Student: One residue of this target catches my eye: a glycine next to a phenylalanine on a helix, with no side chain of its own for a binder to grip. The target is a DUF937 domain-containing protein from Dokdonella, possibly one domain of it: MALLEDILNRYLGGAAGANSAAEDFSHVAQNVPPDVLSKGIGAAFGSNATPDVGQMVAQTFANATPEQRAALLNHLAEMLGPNAGAVLGGLLGQGGAVGSVTADQAQQVDPQQVQVAVTQAQRHDPGIVDGLSDFYAQHSGLIKTLGGAALTIALAKISQHMKTA
The starting binder is a nanobody, numbered straight along its chain: QVQLQESGGGLVQAGGSLRLSCAASGSTDNIYAMGWYRQAPGKEREQVAGIFDGGKTNYADSVKGRFTISRDNDTVYLQMNSLKPEDTAVYYCAAHPGYSGGYRNRPVYWGQGTQVTVSS

Folding the sequences together gives this model.
């Protein structure tokens, strides 16, 4: 508790000088509720200081386990619903049915294909960013691969939320 | 309930400029992104530009460098420069509520649209 508050206080008001953002994020992610964590991750995705959402997701996908890759692709398909086939196309694997990507199938997917798919999904429905944030709240180790700017923004948002709650 | 009011459309010569405005009112607390879409006759509606609550913007490739989206509180603007006849369409403002676990049941809010016509 005291350590968590000390970390969050460093990020209150914009996070200047936060050189240990990855370590701080790991600690915070283990100690805050998932919905609070999701809000922070969402702020990182929507900030003008971070890369395009598709690029960010592709980077995390490249570093994900086969099981995490499958989980992400299935989560995308669920968010898109009837549009999943049109947007995700070949990422869904053989058989045509949405929502059944296996770890083996997901391992065959090039991260650049994920970048394209997420970009198209975002153009169709920007709301997928909120759903992706929920996914990463359950897979918070993946977000660390996005680097200090994204993590600092996430930590600042979490700190602001915790203060005003 | 979110209401969207567009303005600023009209007729302009190729190479000219227009600025569209969209004022959002009502229960705007849960709006995490706003944007502009357009639909030309016989074509599907396409995103032109979007802006997230945190300021991140995105643009269709066909308008990059010519159009700029910006936001002031609950009003979103689209500055359209170097207009071409292919930009002719009805332009719609949209507001996207946050995901709350019932993703597919969440409505996107749309304005009624404003006509932009670019003559050659």
């Amino acid at each position: 508790m005291a350590l968590l508050e000390d970390i969050l206080n460093r990020y209150l008001g914009g996070a200047a000088g936060a050189n240990s953002a990855a370590e701080d994020f790991s600690h915070v992610a283990q100690n805050v509720p998932p919905d609070v964590l999701s809000k922070g991750i969402g702020a990182a995705f929507g900030s003008n200081a971070t890369p395009d959402v598709g690029q960010m997701v592709a980077q995390t996908f490249a570093n994900a386990t086969p099981e995490q890759r499958a989980a992400l692709l299935n989560h995308l398909a669920e968010m898109l619903g009837p549009n999943a086939g049109a947007v995700l196309g070949g990422l869904l694997g053989q058989g045509g049915a949405v929502g059944s990507v296996t770890a083996d199938q997901a391992q065959q997917v090039d991260p650049q294909q994920v970048q394209v798919a997420v970009t198209q999904a975002q153009r169709h429905d920007p709301g997928i960013v909120d759903g992706l944030s929920d996914f990463y709240a359950q897979h918070s180790g993946l977000i660390k691969t996005l680097g200090g700017a994204a993590l600092t923004i996430a930590l600042a948002k979490i700190s602001q939320h915790m203060k005003t709650a | 309930q979110v209401q969207l009011q567009e303005s600023g459309g009209g007729l302009v010569q190729a190479g000219g400029s227009l600025r569209l405005s969209c004022a959002a009112s009502g229960s705007t607390d849960n709006i995490y992104a706003m944007g502009w879409y357009r639909q030309a006759p016989g074509k599907e509606r396409e995103q032109v530009a979007g802006i997230f609550d945190g300021g991140k913007t995105n643009y269709a490739d066909s308008v990059k460098g010519r159009f700029t989206i910006s936001r002031d509180n609950d009003t979103v603007y689209l500055q359209m420069n170097s207009l071409k006849p292919e930009d002719t369409a009805v332009y719609y403002c949209a507001a996207h509520p946050g995901y709350s676990g019932g993703y597919r049941n969440r409505p996107v809010y749309w304005g009624q649209g404003t006509q932009v016509t670019v003559s050659s």
What holds the two together?

Tutor: All structures and binding outcomes here are computed predictions from a model, not laboratory measurements. In the starting pose, that glycine is the target's Gly46. The binder's Lys56, in CDR2, runs along this stretch, bonding through its side chain to the backbone of Phe45 and Pro51 and to Thr50, while its own backbone pairs with Gly46. CDR2's Phe52 rests on Gly46 and Val129. In CDR1, Tyr32 hydrogen-bonds to the backbone of Pro126. CDR3 adds Tyr99 against Asp130, Gly131 and Asp134, and Tyr103 against Met79. This is our first template.

Student: The first candidate is Y32L + G54V + Y103E, one mutation in each CDR. How does it do?

Tutor: It scores below the template, which stays. Tyr32 had its bond to Pro126's backbone, Gly54 only brushed Gly46, Ser47 and Asn48, and Tyr103 lay on Met79. The model can't place the new side chains reliably. Leucine has no polar group to replace the tyrosine's hydrogen bond, which may contribute, but three mutations at once hide the main cause.

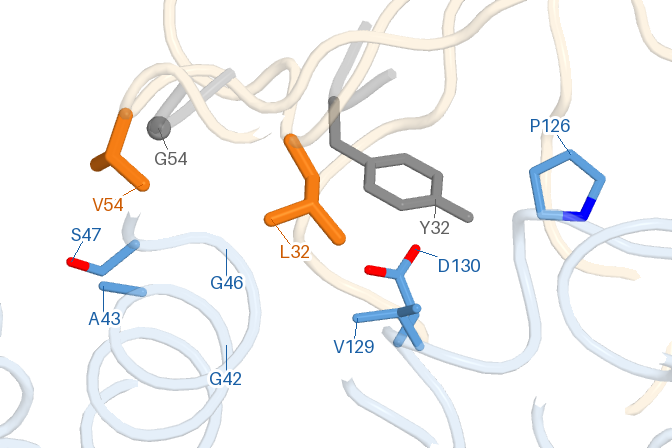
Y32L and G54V near the target's Gly46, Pro126 and Val129, with the old side chains gray, the new ones orange and the target's residues blue. These views use one predicted model apiece and draw its polar contacts as dashes; the text follows the consensus of the predictions, so the two can differ.

Student: Next is G55P + Y59W, both in CDR2. Better or worse?

Tutor: Predicted binding is reduced, so the template is kept. Gly55 lightly touched the target's Gly46 and Asn48, and Tyr59 grazed Arg123. No trustworthy pose emerges for either replacement. Proline is rigid and can't donate a backbone hydrogen bond, so it may suit this tight loop poorly, though the tryptophan could share the blame.

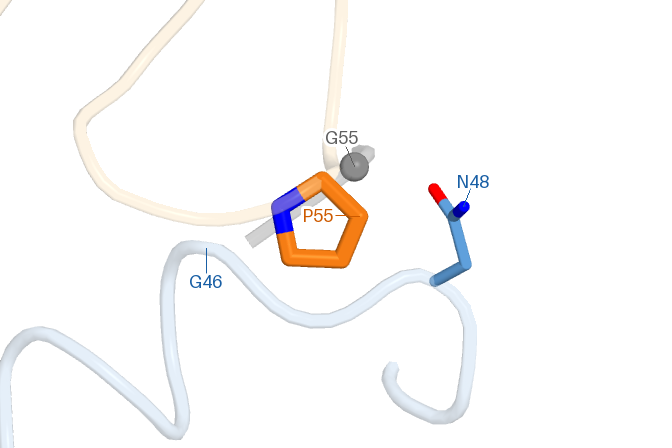
G55P beside the target's Gly46 and Asn48.

Student: Then G98P + Y99M, neighbors in CDR3. What happens?

Tutor: This candidate is predicted to boost binding, and it becomes the template. Tyr99 had lain on the target's Asp130, Gly131 and Asp134. Met99 instead packs on Gly127 and Ile128, and its backbone hydrogen-bonds to Asp130. Pro98 only grazes Asp130, as Gly98 did. Elsewhere, Ala33 and Phe52 now reach Pro126, while Tyr32 gives up its bond there. A greasy, flexible methionine plausibly suits Ile128 better than it would the acidic patch, but the two mutations aren't separated.

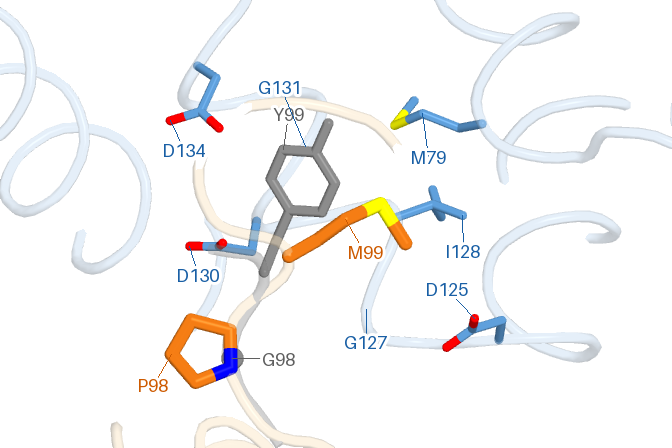
G98P and Y99M near the target's Gly127, Ile128 and Asp130.

Student: With Met99 in place, the next candidate is M99I + Y103Q, both in CDR3. Does the template hold?

Tutor: It does; this one scores below it. Ile99 still packs on the target's Gly127 and Ile128, but the backbone bond to Asp130 is gone. Tyr103 had rested on Met79, and Gln103 finds no lasting partner. A polar glutamine offers little to a greasy methionine, which may be part of the loss.

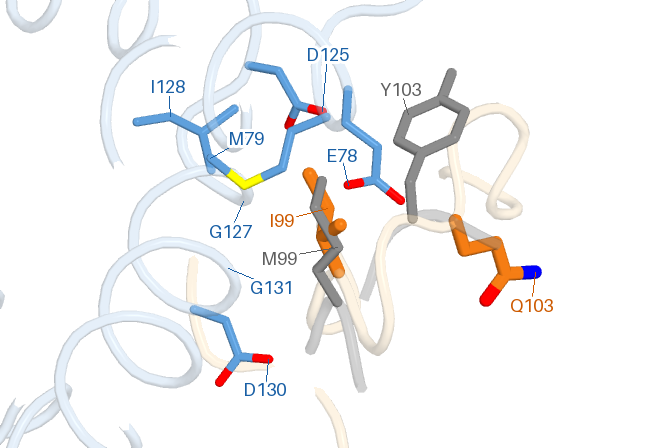
M99I and Y103Q near the target's Met79, Gly127, Ile128 and Asp130.

Student: Now a single mutation in CDR1: Y32F. Does losing the hydroxyl matter?

Tutor: Hardly: predicted binding is unchanged, and the template stays. Tyr32 was packing on the target's Val129 and Asp130; Phe32 does the same and adds Gly127. Both residues offer an aromatic ring, and in this pose the ring seems to do the work.

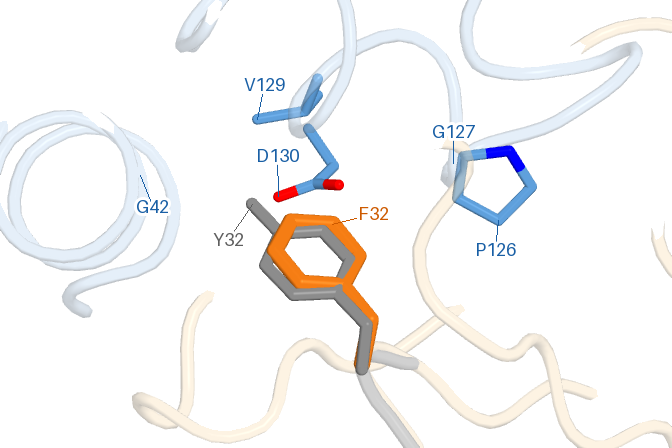
Y32F against the target's Gly127, Val129 and Asp130.

Student: Next, F52D + Y103R, in CDR2 and CDR3. Two charges arrive at once.

Tutor: The candidate falls far below the template, which remains. Phe52 was packed on the target's Gly46, Gln122, Pro126 and Val129, and Tyr103 on Met79. Neither new side chain gets a dependable position. A charged aspartate is a poor stand-in for a greasy ring among Pro126 and Val129, so it is a reasonable suspect, but this pair alone can't prove it.

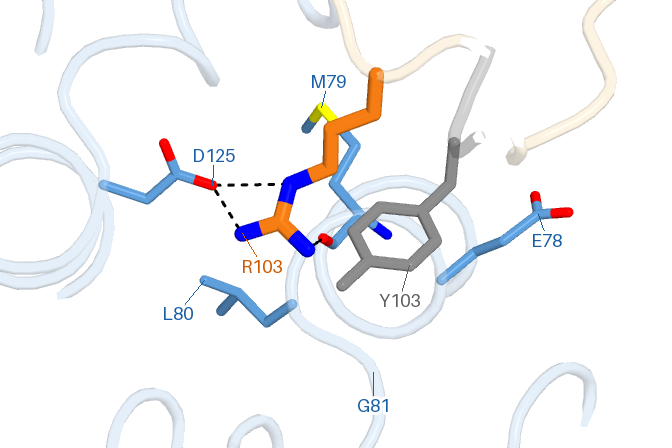
Y103R near the target's Glu78, Met79 and Asp125.

Student: What about G54D + G101P, one glycine in CDR2 and one in CDR3?

Tutor: Predicted binding is sharply reduced, and the template stands. Both glycines made only light contact, Gly54 with the target's Gly46, Ser47 and Asn48, and Gly101 with Asp134. The modelled complex is too uncertain to show what replaces them. Either change could stiffen or crowd its loop; the contacts don't say which matters.

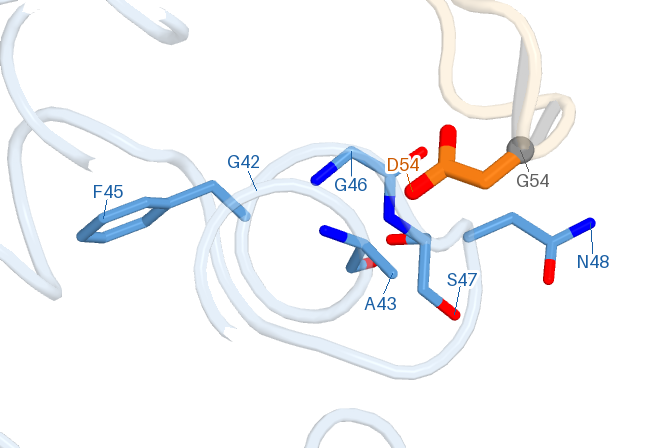
G54D, laid onto the earlier design's pose, near the target's Gly46, Ser47 and Asn48.

Student: Then Y32F + G54F + Y59W, with Y32F returning alongside two CDR2 mutations.

Tutor: It scores below the template, so nothing is carried forward. Phe54 does gain contacts, packing on the target's Gly42, Ala43, Gly46 and Lys157. Phe32 keeps Val129 and Asp130, and Trp59 grazes Arg123 just as Tyr59 did. Meanwhile, Lys56 loses its bond to Thr50's backbone. Perhaps the bulky ring at 54 disturbs its neighbor. Y32F was neutral alone, so suspicion falls on the other two.

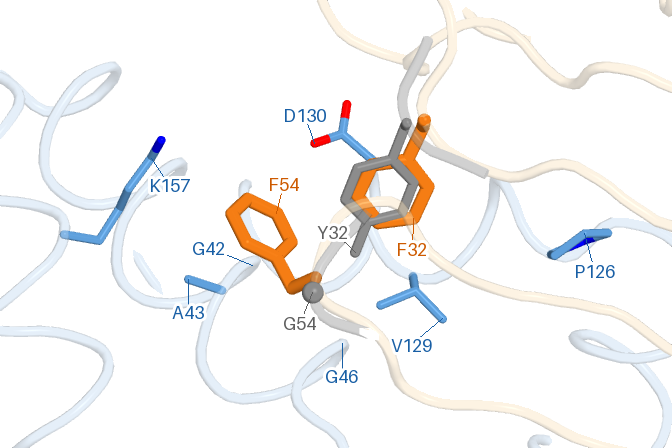
Y32F and G54F near the target's Gly46, Val129, Asp130 and Lys157.

Student: Now K56P + S100T, in CDR2 and CDR3. Can the loop manage without that lysine?

Tutor: Apparently not: the candidate lands far below the template, which is retained. Lys56 was bonding to the backbone of the target's Phe45, Thr50 and Pro51, to Thr50's side chain, and backbone to backbone with Gly46. Ser100 only touched Asp130 and Asp134. No confident arrangement replaces these. Proline has neither the amine nor the backbone NH to bond with, a likely reason, though S100T came along too.

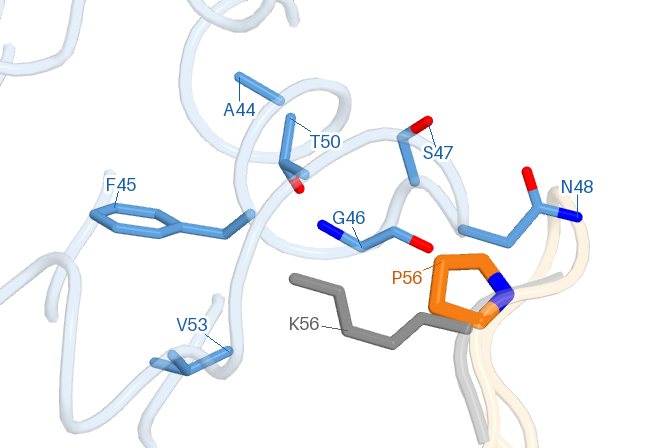
K56P, laid onto the earlier design's pose, near the target's Phe45, Gly46, Ser47 and Thr50.

Student: Would a gentler swap at 56 do? The candidate is Y32Q + K56R, in CDR1 and CDR2.

Tutor: It also scores far below, and the template stays. Arginine keeps the positive charge, yet the model no longer commits to a pose, so Lys56's network can't be traced. Arginine's larger head group may not fit where lysine did. Gln32 also removes the ring that had packed on the target's Val129 and Asp130, so the blame may be shared.

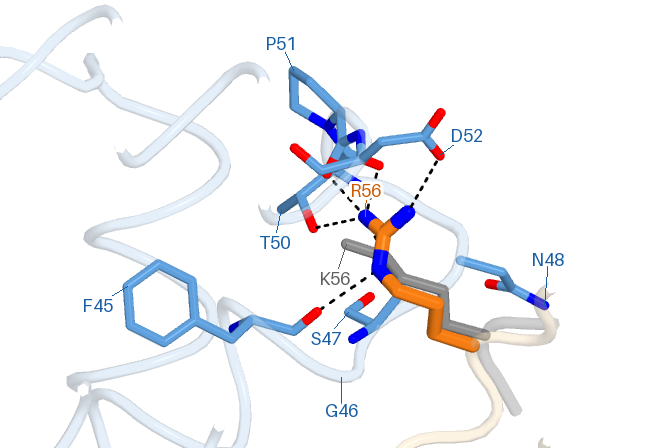
K56R near the target's Phe45, Gly46, Thr50 and Pro51.

Student: Next is P98I + S100N, both in CDR3.

Tutor: This candidate is predicted to diminish binding; the template is unchanged. Both residues turn away from the target's Asp130: Ile98 packs on Lys39, and Asn100 lightly touches Asp35 and Lys39. Tyr32 gains bonds to the backbone of Pro126 and Gly127 but loses Val129, and Ala33 and Phe52 lose Pro126. The new polar contacts may not repay the lost packing.

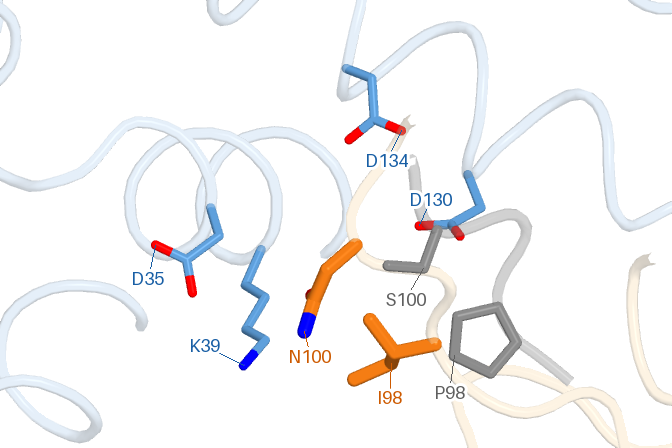
P98I and S100N near the target's Asp35, Lys39 and Asp130.

Student: Y32T + M99A trims a side chain in CDR1 and another in CDR3. How costly is that?

Tutor: Very: it scores far below the template, which we keep. Tyr32 had packed on the target's Val129 and Asp130, Met99 on Gly127 and Ile128. The pose becomes unreliable. Both replacements are much smaller, so lost greasy surface is a fair guess, with the shares unknown.

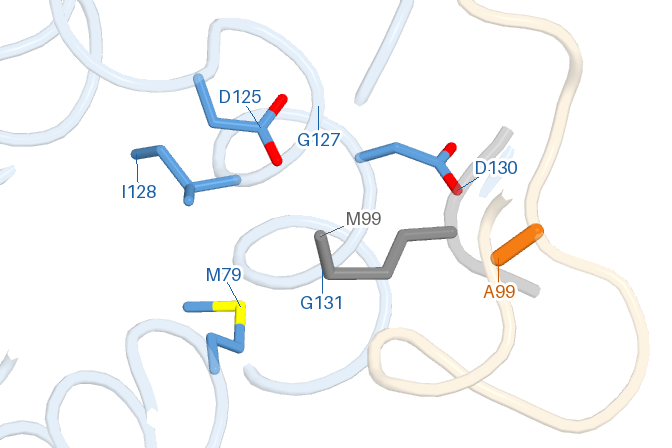
M99A, laid onto the earlier design's pose, near the target's Gly127, Ile128 and Asp130.

Student: And G54H + K56S, both in CDR2?

Tutor: Predicted binding is again far lower, and the template survives. Gly54 had only light contacts, whereas Lys56 held its whole network around the target's Gly46. The model settles on no clear replacement. Serine is short and uncharged, so it probably can't reach the partners lysine had, although His54 may hurt as well.

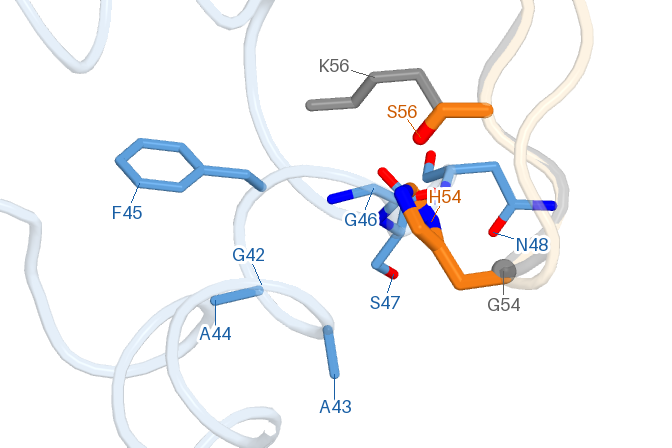
G54H and K56S, laid onto the earlier design's pose, near the target's Phe45, Gly46 and Ser47.

Student: Back to position 52 in CDR2, with one mutation: F52I.

Tutor: This one scores far above the template and replaces it. Ile52 keeps the target's Gly46 and Val129 but lets go of Gln122 and Pro126. In exchange, Tyr32 gains packing on Gly127, and Gly55 pairs its backbone with Gly46. A smaller side chain that is still greasy may let the neighboring loops settle closer. As the only mutation, F52I earns the credit.

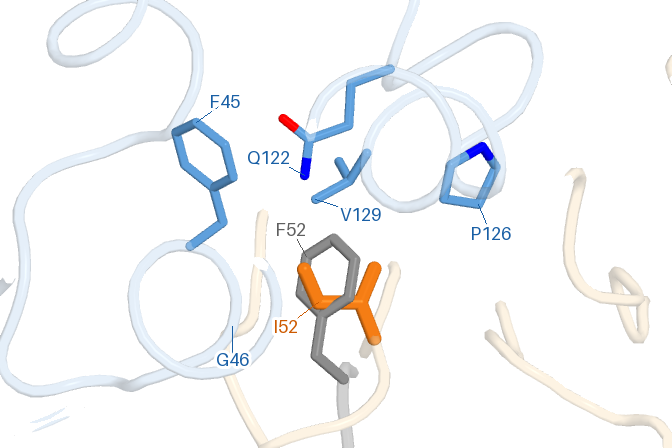
F52I near the target's Gly46, Gln122, Pro126 and Val129.

Student: On this new template, Y103R is tried alone in CDR3.

Tutor: Predicted binding is essentially unchanged, and the template stays. Tyr103 had bonded to the target's His75 and packed on His75, Glu78 and Met79. Arg103 packs on Glu78 and forms a salt bridge with it, as opposite charges can. Ser100's backbone bond to Asp130 disappears, so gains and losses may roughly cancel.

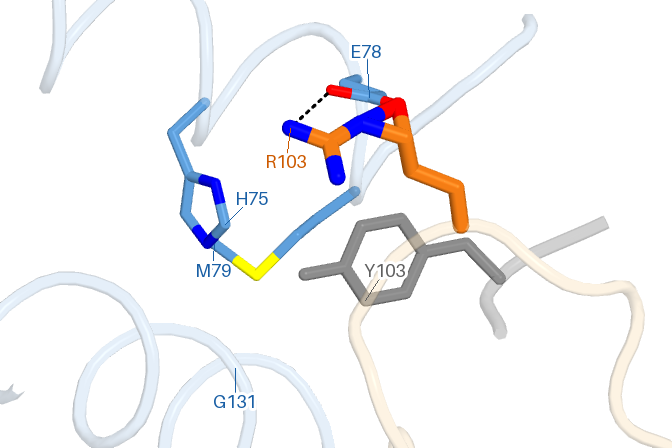
Y103R near the target's His75, Glu78 and Met79.

Student: Now Y103R comes with two more: D53E + P98G + Y103R, one in CDR2 and two in CDR3.

Tutor: Predicted binding is improved, and this becomes the template. Glu53 grazes the target's Gly46 as Asp53 did. Gly98 lightly touches Gly127 and Asp130. Arg103 has no lasting contact this time. Ser100 now packs on Asp130, and Gly101's backbone bonds to Asp134, while Tyr32 loses Gly127 and Arg106 loses a salt bridge with Asp125. Flexible glycine at 98 might help CDR3 settle, but the trio isn't separated. Y103R did nothing notable alone.

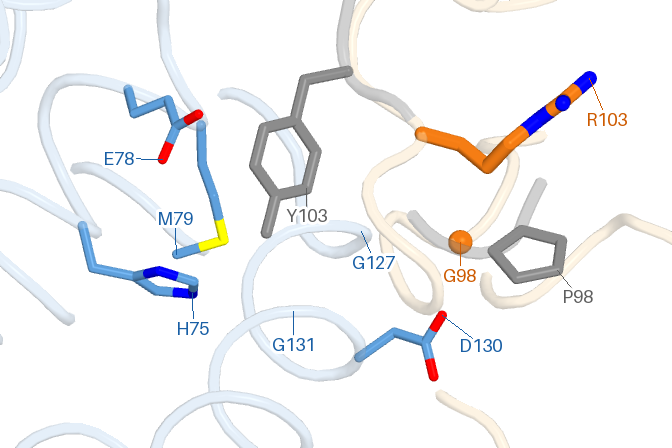
P98G and Y103R near the target's His75, Glu78, Gly127 and Asp130.

Student: Next, a single mutation in CDR1: A33K.

Tutor: It drops far below the template, which holds. Ala33 was packed on the target's Pro126, and the model finds no convincing place for Lys33. A long, charged side chain probably can't fit where a small, greasy one sat.

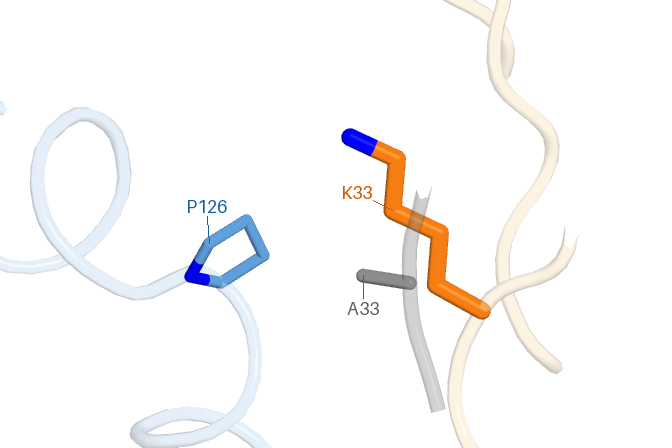
A33K near the target's Pro126.

Student: And N58T + M99V, in CDR2 and CDR3?

Tutor: The candidate scores far below, so the template is kept. Met99 had packed on the target's Met79, Asp125, Gly127 and Ile128; Val99 keeps only Gly127, plus the backbone bond to Asp130. Thr58 still brushes Gln122 but not Arg123, and His96 loses its bond to Asp125. Valine's shorter reach is a likely factor, though N58T is mixed in.

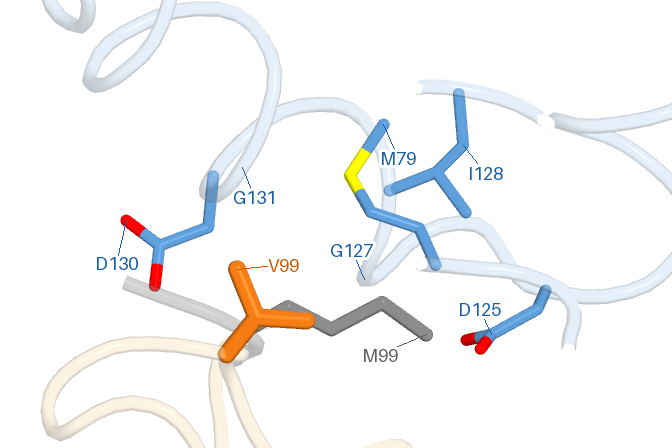
M99V near the target's Met79, Asp125, Gly127 and Ile128.

Student: So which design finishes on top?

Tutor: The template from D53E + P98G + Y103R, predicted to bind far better than the start. It differs from the start by F52I, D53E, Y99M and Y103R, with position 98 back to glycine: QVQLQESGGGLVQAGGSLRLSCAASGSTDNIYAMGWYRQAPGKEREQVAGIIEGGKTNYADSVKGRFTISRDNDTVYLQMNSLKPEDTAVYYCAAHPGMSGGRRNRPVYWGQGTQVTVSS

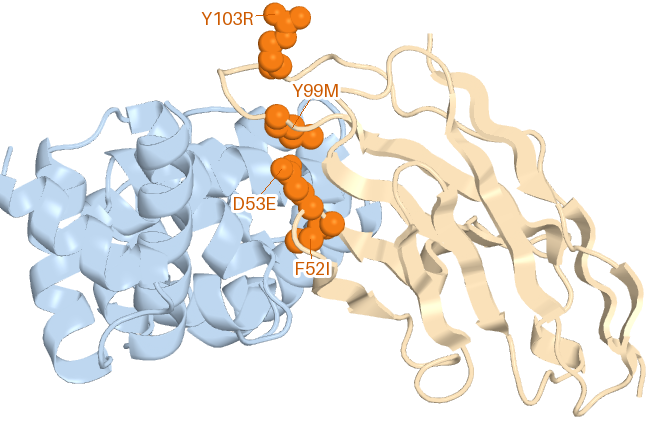
The whole final complex, target pale blue and binder pale orange, with the side chains that differ from the start as orange spheres.

Student: What does this target want from a binder, then?

Tutor: The predictions favor a lysine at 56, whose side chain and backbone both bond along the target's Phe45 to Pro51 stretch. Proline, arginine and serine all did far worse there, each alongside another mutation. Position 52 wants a greasy side chain against Gly46 and Val129: isoleucine clearly beat phenylalanine, and aspartate came with a steep loss.

At 99, methionine looks best, reaching Gly127 and Ile128 while its backbone bonds to Asp130. Isoleucine, alanine and valine all appeared in losing candidates, though never alone. Position 32 favors an aromatic ring, with tyrosine and phenylalanine equivalent when tested singly. Position 33 should stay small, since lysine alone was very costly.

Other lessons are softer. Gly54 lost in every combination that replaced it, and Gly55 in its one trial, so bulk or stiffness there is best avoided. At 98, both proline and glycine appeared in improved candidates, so neither is clearly preferred. Position 103 accepts tyrosine or arginine about equally, while glutamate and glutamine appeared only in losing combinations.